Reading a nanobody interface with a YokE-like PH domain

A glutamate on a helix stands out at this binding site, ringed by arginines and aromatic side chains from the starting nanobody. It belongs to the target, a YokE-like PH domain-containing protein from Phycisphaera mikurensis. All structures and outcomes here are computed rather than measured, with each replacement's effect inferred from a predicted interface.

Target sequence: MGGQPPEGEEILAGFDEAFPLLCFTATRMLLGRRRGLFFPSCDVTSVHYREVAGFETLERGGVGRLPLLVVRDTGGVEHDVMPGGRAHLHAAAACLTLGVESTT

Starting nanobody: QVQLVESGGGSVQAGGSLRLSCAASGSGFIFIGFGWFRQAPGKEREGVAALIVAIGEPYYANSVKGRFTVSLDNAKNTVYLQMNSLKPEDTALYYCAAVVIPDDDSDTIEVSRYWGQGTQVTVSA

Modelled complex:
């Protein structure tokens, strides 16, 4: 299940094996978390690229030694994402890097 | 260490075409993404196109969709930007960017981004 984008905003890359669910748009990263037992209860967190202070990529830093992406925002919040396998981590890192550079 | 060399810029009249190239060189790294960016005088740098190696399907800024095409020659580590139906507002210094990681088995990977020096594109009315 993917998170819902804001109305009219195009999703450029989606990571449906990610936990939380992970999407990139032209302006931001979106994270979707299930918060209830009933579909479609899902909380969406938005981190605009201009609000990204940095990120780390860990090949085995997640639960069960799965790949982990840690994104720090300018508010001091860390967002932990397990994108999937190694290829998914690499793709997510590239998306984020290029996204951050596109919003100067 | 990674080096990026852009080429293919120049002057063209509106409606014309140009093809930019960005040759990437370096050892000990895996290329995981490429992007094209541009900056016009007095404006902020903007993203034009991107290609994420693992995804393979490129994406574009709305202002260039249908006119620009990015592609990658993996054998040469060279990314291209085919620019068709050029407009005066496409006039800018064009940069390529590459996103790389070390070619090793470390638990913590260092994601690095490299820029080329840029190539000028000038489109006259």
């Amino acid at each position: 299940m993917g998170g819902q984008p804001p109305e009219g905003e195009e999703i450029l890359a989606g990571f449906d094996e990610a936990f939380p669910l992970l999407c990139f748009t032209a302006t931001r990263m979106l994270l979707g978390r299930r918060r209830g037992l009933f579909f479609p209860s899902c909380d969406v967190t938005s981190v605009h690229y201009r609000e990204v202070a940095g990120f780390e990529t860990l090949e085995r830093g997640g639960v069960g030694r799965l790949p982990l992406l840690v994104v720090r925002d300018t508010g001091g919040v860390e967002h932990d994402v397990m994108p999937g396998g190694r290829a998914h981590l690499h793709a997510a890192a590239a998306c984020l890097t290029l996204g951050v550079e596109s919003t100067t | 260490q990674v080096q990026l060399v852009e080429s293919g810029g120049g002057s063209v009249q509106a409606g014309g075409s140009l093809r930019l190239s960005c040759a990437a060189s370096g050892s000990g790294f895996i290329f995981i993404g490429f992007g094209w960016f541009r900056q016009a005088p007095g404006k902020e740098r903007e993203g034009v196109a991107a290609l994420i190696v693992a995804i393979g399907e490129p994406y574009y800024a709305n202002s260039v969709k249908g006119r620009f095409t990015v592609s990658l020659d993996n054998a040469k580590n060279t990314v291209y930007l085919q620019m068709n139906s050029l407009k005066p507002e496409d006039t800018a210094l064009y940069y390529c960017a590459a996103v790389v990681i070390p070619d090793d088995d470390s638990d913590t990977i260092e994601v690095s981004r490299y820029w080329g020096q840029g190539t000028q594109v000038t489109v006259s009315a």

Residues are numbered sequentially along each chain, without an antibody numbering scheme. The glutamate is target Glu101, at the end of a helical stretch that faces the binder's framework and its CDR1, CDR2 and CDR3 loops. CDR3 also runs beside the target strand containing Phe55 to Leu58. Each candidate is made from the best design so far, initially the starting nanobody.

1. Problem: Would I101A, in CDR3, leave the binder gripping the target any differently from the starting design? Solution: Yes, it is predicted to bind far more weakly. Binder Ile101 rests against His90 on the target helix, whereas the alanine candidate has no reliable placement on the target. A methyl group probably cannot cover the histidine ring as the longer, branched side chain does. Ile101 stays.

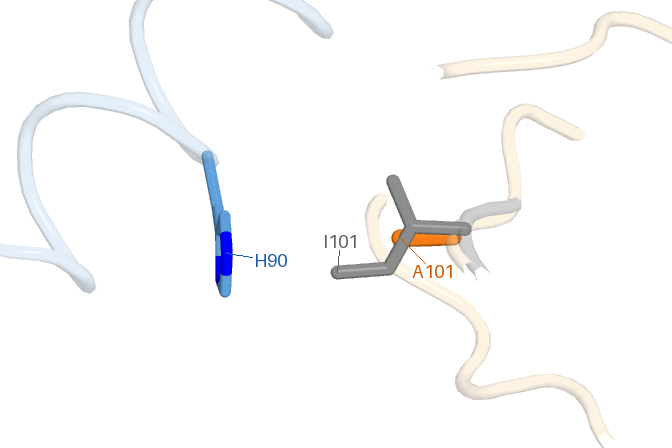
I101A is overlaid on the earlier design's pose near target His90, with the old side chain gray, the new one orange and target residues blue. Here and below, any dashes link polar atoms that lie close in one sampled model; the text follows the consensus of the predictions, so the two can differ.

2. Problem: Would D107S, also in CDR3, help or hurt the interaction? Solution: It hurts the predicted binding severely. Binder Asp107 forms a salt bridge with target Arg60 and a backbone hydrogen bond with target Glu59, both in a loop. With serine, the model settles on no convincing complex. Serine cannot supply the negative charge, but without a structure to inspect, this result does not establish that the salt bridge is essential. Asp107 stays.

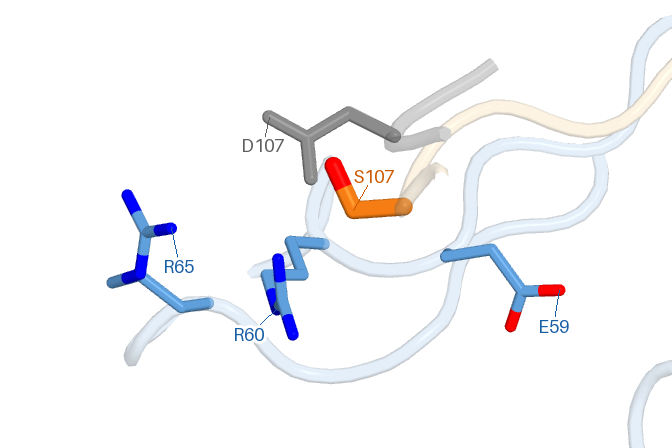
D107S is overlaid on the earlier design's pose beside target Glu59, Arg60 and Arg65.

3. Problem: Does I30T, in CDR1, make the binder bind better? Solution: Yes, predicted binding goes up. Neither isoleucine nor threonine at binder position 30 makes lasting contact with the target, so direct contacts do not explain the gain. A smaller, more polar side chain might suit the loop's shape or its exposure to water, though that is conjecture. I30T is carried forward, and this candidate becomes the best design so far.

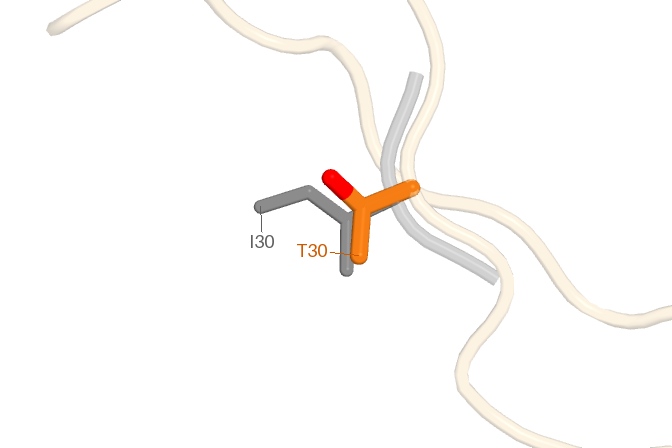
I30T is shown with no target residue near enough to be drawn.

4. Problem: Would D107L change how well the best design so far holds the target? Solution: No, the prediction is essentially unchanged. Leucine at binder position 107 keeps the backbone hydrogen bond to target Glu59 and lies against target Arg60 instead of pairing with its charge. Arginine has a hydrocarbon stem, so nonpolar contact may make up for the missing salt bridge. With no clear gain, Asp107 remains.

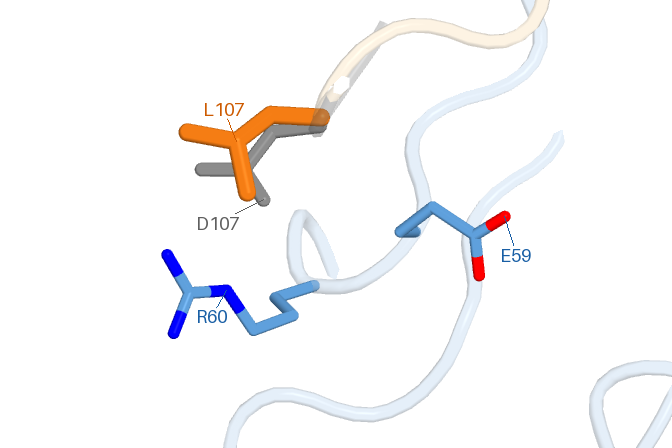
D107L is shown beside target Glu59 and Arg60.

5. Problem: Is V111T, in CDR3, a help or a hindrance? Solution: It is a large hindrance to predicted binding. Binder Val111 nestles against Phe55 and Thr57 on the target strand, and the threonine candidate finds no dependable binding position. The two side chains are nearly the same shape, but threonine has a hydroxyl in place of a methyl. The likely cost is burying a polar group at a nonpolar contact. Val111 is kept.

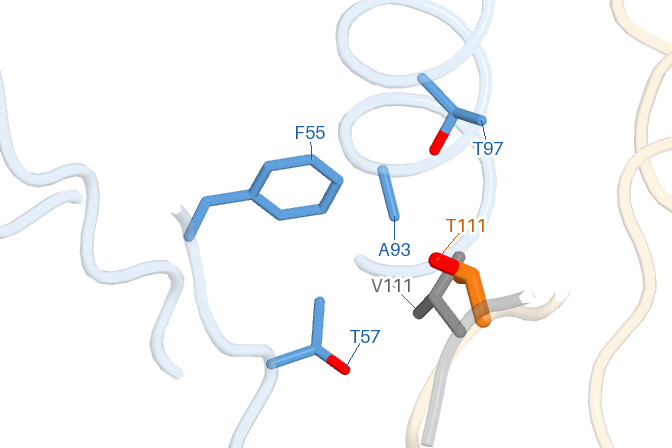
V111T is shown among target Phe55, Thr57, Ala93 and Thr97.

6. Problem: Does I109Q, in CDR3, improve binding? Solution: No, predicted binding stays about the same. Like binder Ile109, glutamine hydrogen-bonds through its backbone to target Thr57 and leans on target Glu59. It gives up the packing against Thr57, and elsewhere binder Val99 loses contact with target Ala94 and binder Val111 with Thr57. The backbone bonds, which either residue can make, seem to matter more here than the side chain. The replacement is not adopted.

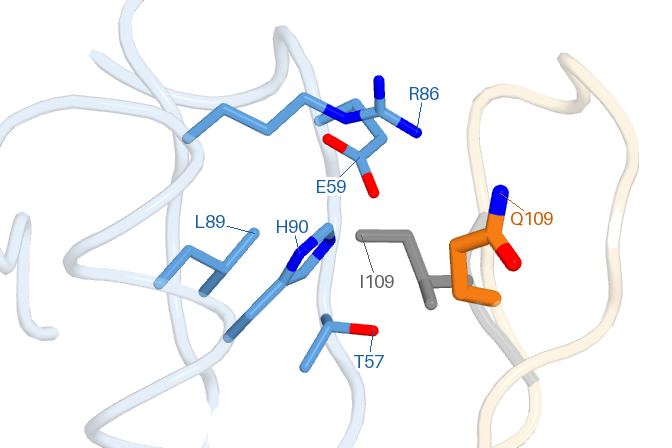
I109Q is shown with target Thr57, Glu59, Arg86, Leu89 and His90.

7. Problem: Would I55F, in CDR2, alter the binder's hold on the target? Solution: No, the modelled binding is much as before. Binder Ile55 touches Ala91 on the target helix. The larger phenylalanine keeps that contact and also reaches Ala13 and Phe15 on a target strand. There is evidently room in the model for a ring on this nonpolar patch, but touching more residues brings no clear benefit. Ile55 is retained.

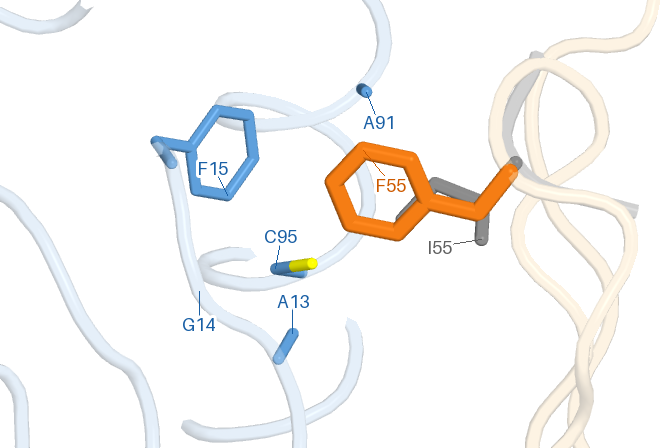
I55F is shown with target Ala13, Gly14, Phe15, Ala91 and Cys95.

8. Problem: Would R113G, in CDR3, help or hurt? Solution: It hurts, with weaker binding predicted. Binder Arg113 lies against target Thr97 and Glu101 and forms a salt bridge with the latter, while glycine only grazes Thr97. The binder's framework loses contacts too: Phe37 leaves Glu101, and Arg45 loses its salt bridge to Glu101 and its contact with target Thr104. Arg113 thus appears to support the whole cluster around the glutamate, although glycine's flexibility may contribute to the loss. Arg113 stays.

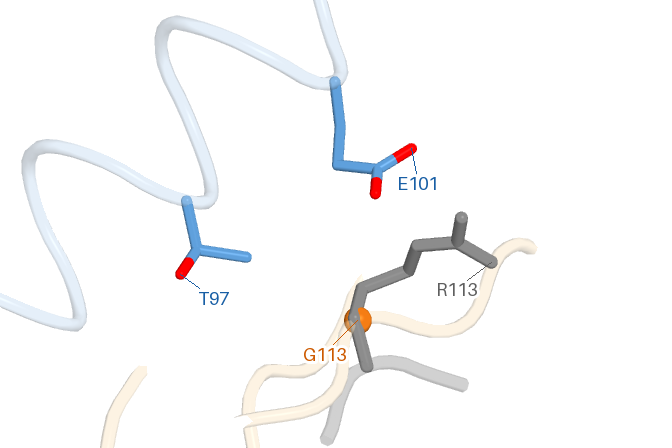
R113G is shown beside target Thr97 and Glu101.

9. Problem: Does V111R make for tighter binding? Solution: No, the candidate is predicted to bind far worse. Binder Val111's packing against target Phe55 and Thr57 gives way to a complex the model cannot place with confidence. Arginine is long and charged, probably a poor match for a compact nonpolar contact. Together with the threonine result, this suggests that the position needs a hydrophobic side chain. Val111 remains.

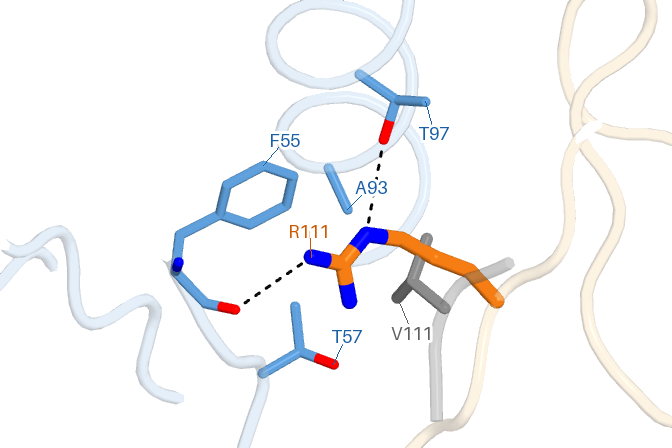
V111R is shown among target Phe55, Thr57, Ala93 and Thr97.

10. Problem: Would V99A, in CDR3, make any difference to binding? Solution: Yes, the expected binding is much weaker. In the best design so far, binder Val99 sits against Ala94, Thr97 and Leu98, on neighboring turns of the target helix. No trustworthy arrangement emerges with alanine. It is still nonpolar, so the likely problem is size: removing valine's branches would leave a gap against the helix. Val99 is kept.

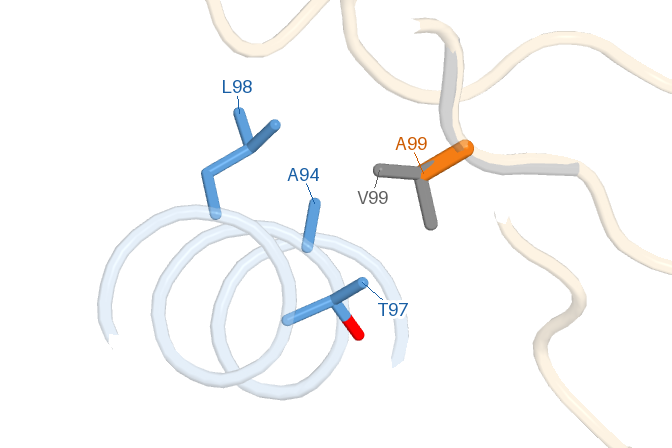
V99A is overlaid on the earlier design's pose near target Ala94, Thr97 and Leu98.

11. Problem: Would D107S help or hurt now that the binder carries I30T? Solution: Neither, really, according to the prediction. Binder Ser107 keeps the backbone hydrogen bond to target Glu59 but lacks the salt bridge to target Arg60, and binder Arg45 loses contact with target Thr104. The same replacement was very damaging in candidate 2, whose sequence differs only at position 30. The contacts do not explain the contrast, but with Thr30 present the salt bridge looks dispensable. Asp107 stays.

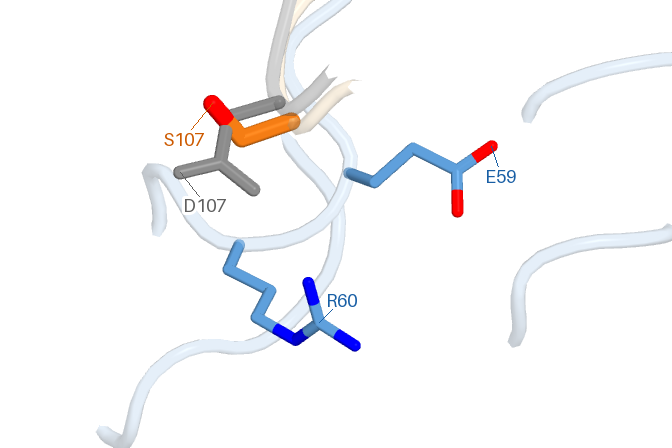
D107S is shown beside target Glu59 and Arg60.

12. Problem: Does Y59G, in CDR2, strengthen binding? Solution: No, predicted binding holds about level. Binder Tyr59 rests on Leu12 and Ala13 of a target strand, while glycine makes no persistent contact with the target. Since the whole ring can go at little apparent cost, this contact probably contributes little to the interface. Removing it offers no clear advantage either, so Tyr59 remains.

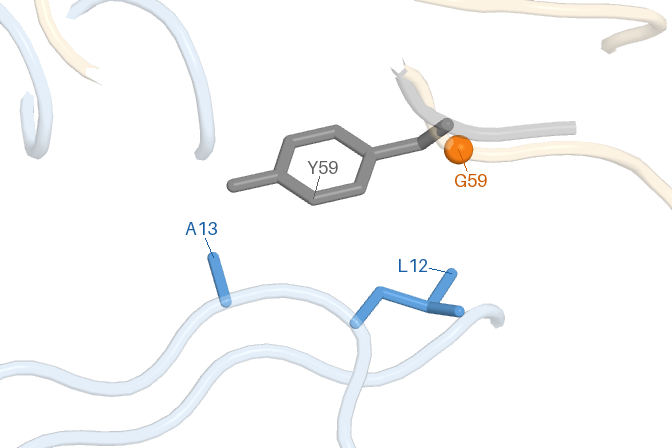
Y59G is shown next to target Leu12 and Ala13.

13. Problem: Would Y59D leave the binder any more or less firmly attached? Solution: Yes, far less firmly in the prediction. Where binder Tyr59 contacts target Leu12 and Ala13, aspartate yields no credible bound structure. Losing the ring is an unlikely explanation, because glycine is tolerated. More plausibly, a carboxylate is unwelcome beside these nonpolar residues, and it may also be repelled by target Glu10, close by in the sequence. Tyr59 is retained.

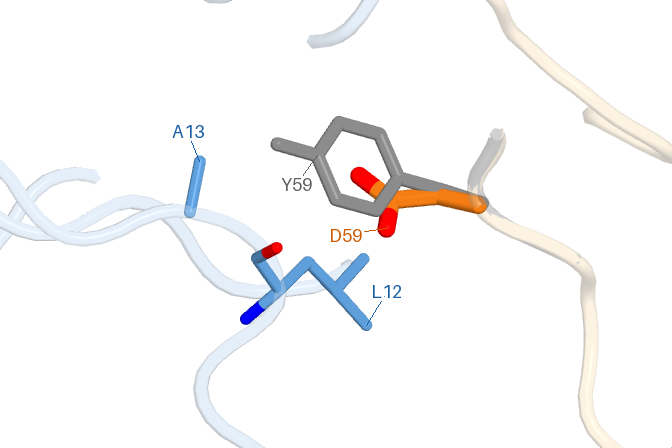
Y59D is overlaid on the earlier design's pose near target Leu12 and Ala13.

14. Problem: Does the interaction gain or suffer from D107K? Solution: It suffers, with a drop in predicted binding. Binder Lys107 preserves the backbone hydrogen bond to target Glu59 but loses aspartate's salt bridge to target Arg60. A new hydrogen bond from binder Glu44 to target Thr104 does not make up the difference. Neutral leucine and serine are tolerated in this same design, so repulsion between lysine and Arg60 is the likely cause. Asp107 stays.

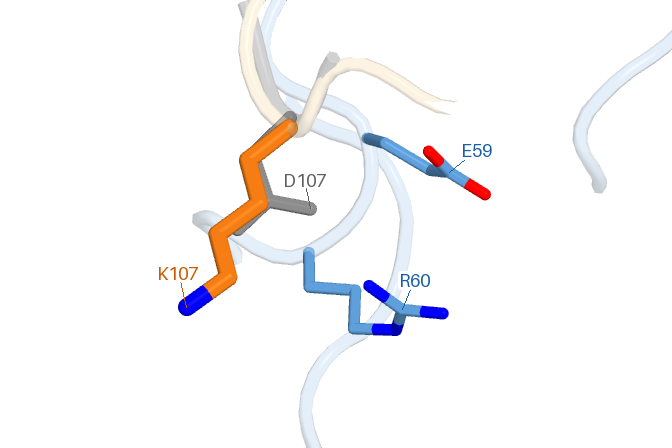
D107K is shown beside target Glu59 and Arg60.

15. Problem: Does T108K, in CDR3, make the binder bind better? Solution: Yes, the computed binding improves. Binder Thr108 touches Leu58 on the target strand. Lysine keeps that contact and also reaches target Glu56, lying against it and forming a salt bridge, though binder Arg45 loses its packing on target Thr104. The gain plausibly comes from a hydrocarbon stem that suits the leucine and a positive tip that suits the glutamate. T108K joins I30T in the best design so far.

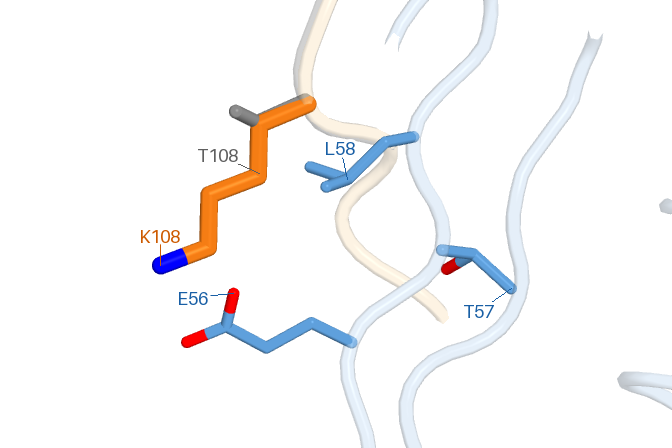
T108K is shown with target Glu56, Thr57 and Leu58.

16. Problem: Would I101Y shift binding relative to the best design so far? Solution: Yes, it is predicted to weaken it greatly. Binder Ile101 still lies against target His90, but the tyrosine candidate has no well-defined position on the target. An aromatic ring can stack with histidine in principle, yet here it may be too bulky or wrongly shaped. Alanine also fares badly, which suggests a need for a close fit. Ile101 is kept.

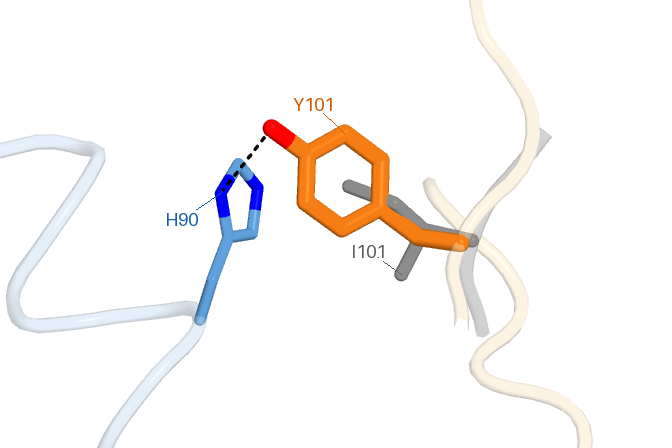
I101Y is overlaid on the earlier design's pose near target His90.

The best design overall is candidate 15, carrying I30T and T108K. It is predicted to bind far better than the starting nanobody, and its modelled interface is moderately confident.

Final nanobody: QVQLVESGGGSVQAGGSLRLSCAASGSGFTFIGFGWFRQAPGKEREGVAALIVAIGEPYYANSVKGRFTVSLDNAKNTVYLQMNSLKPEDTALYYCAAVVIPDDDSDKIEVSRYWGQGTQVTVSA

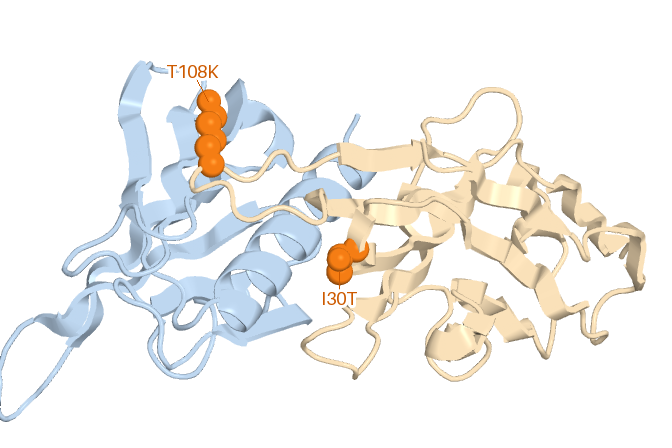
The whole final complex is shown with the target pale blue, the binder pale orange and the side chains changed by I30T and T108K as orange spheres.

The predictions favor a binder whose CDR3 fits closely against both the target helix and the strand beside it. That means well-sized hydrophobic side chains: binder Val99 against target Ala94, Thr97 and Leu98, binder Ile101 against target His90, and binder Val111 against target Phe55 and Thr57. Backbone hydrogen bonds from binder positions 107 and 109 to target Glu59 and Thr57 persist with several different side chains.

Around this core, the predictions favor positive charges facing the target's glutamates, with binder Arg113 and Arg45 at Glu101 and binder Lys108 at Glu56. They also prefer threonine to isoleucine at binder position 30, for reasons the contacts do not reveal. With Thr30 present, binder position 107 accepts aspartate, leucine or serine, position 55 accepts phenylalanine, position 109 glutamine and position 59 glycine. The changes they disfavor in the binder are shrinking Val99, making Ile101 much smaller or larger, putting a polar or charged group at 111, removing the Arg113 side chain, and placing a negative charge at 59 or a positive one at 107.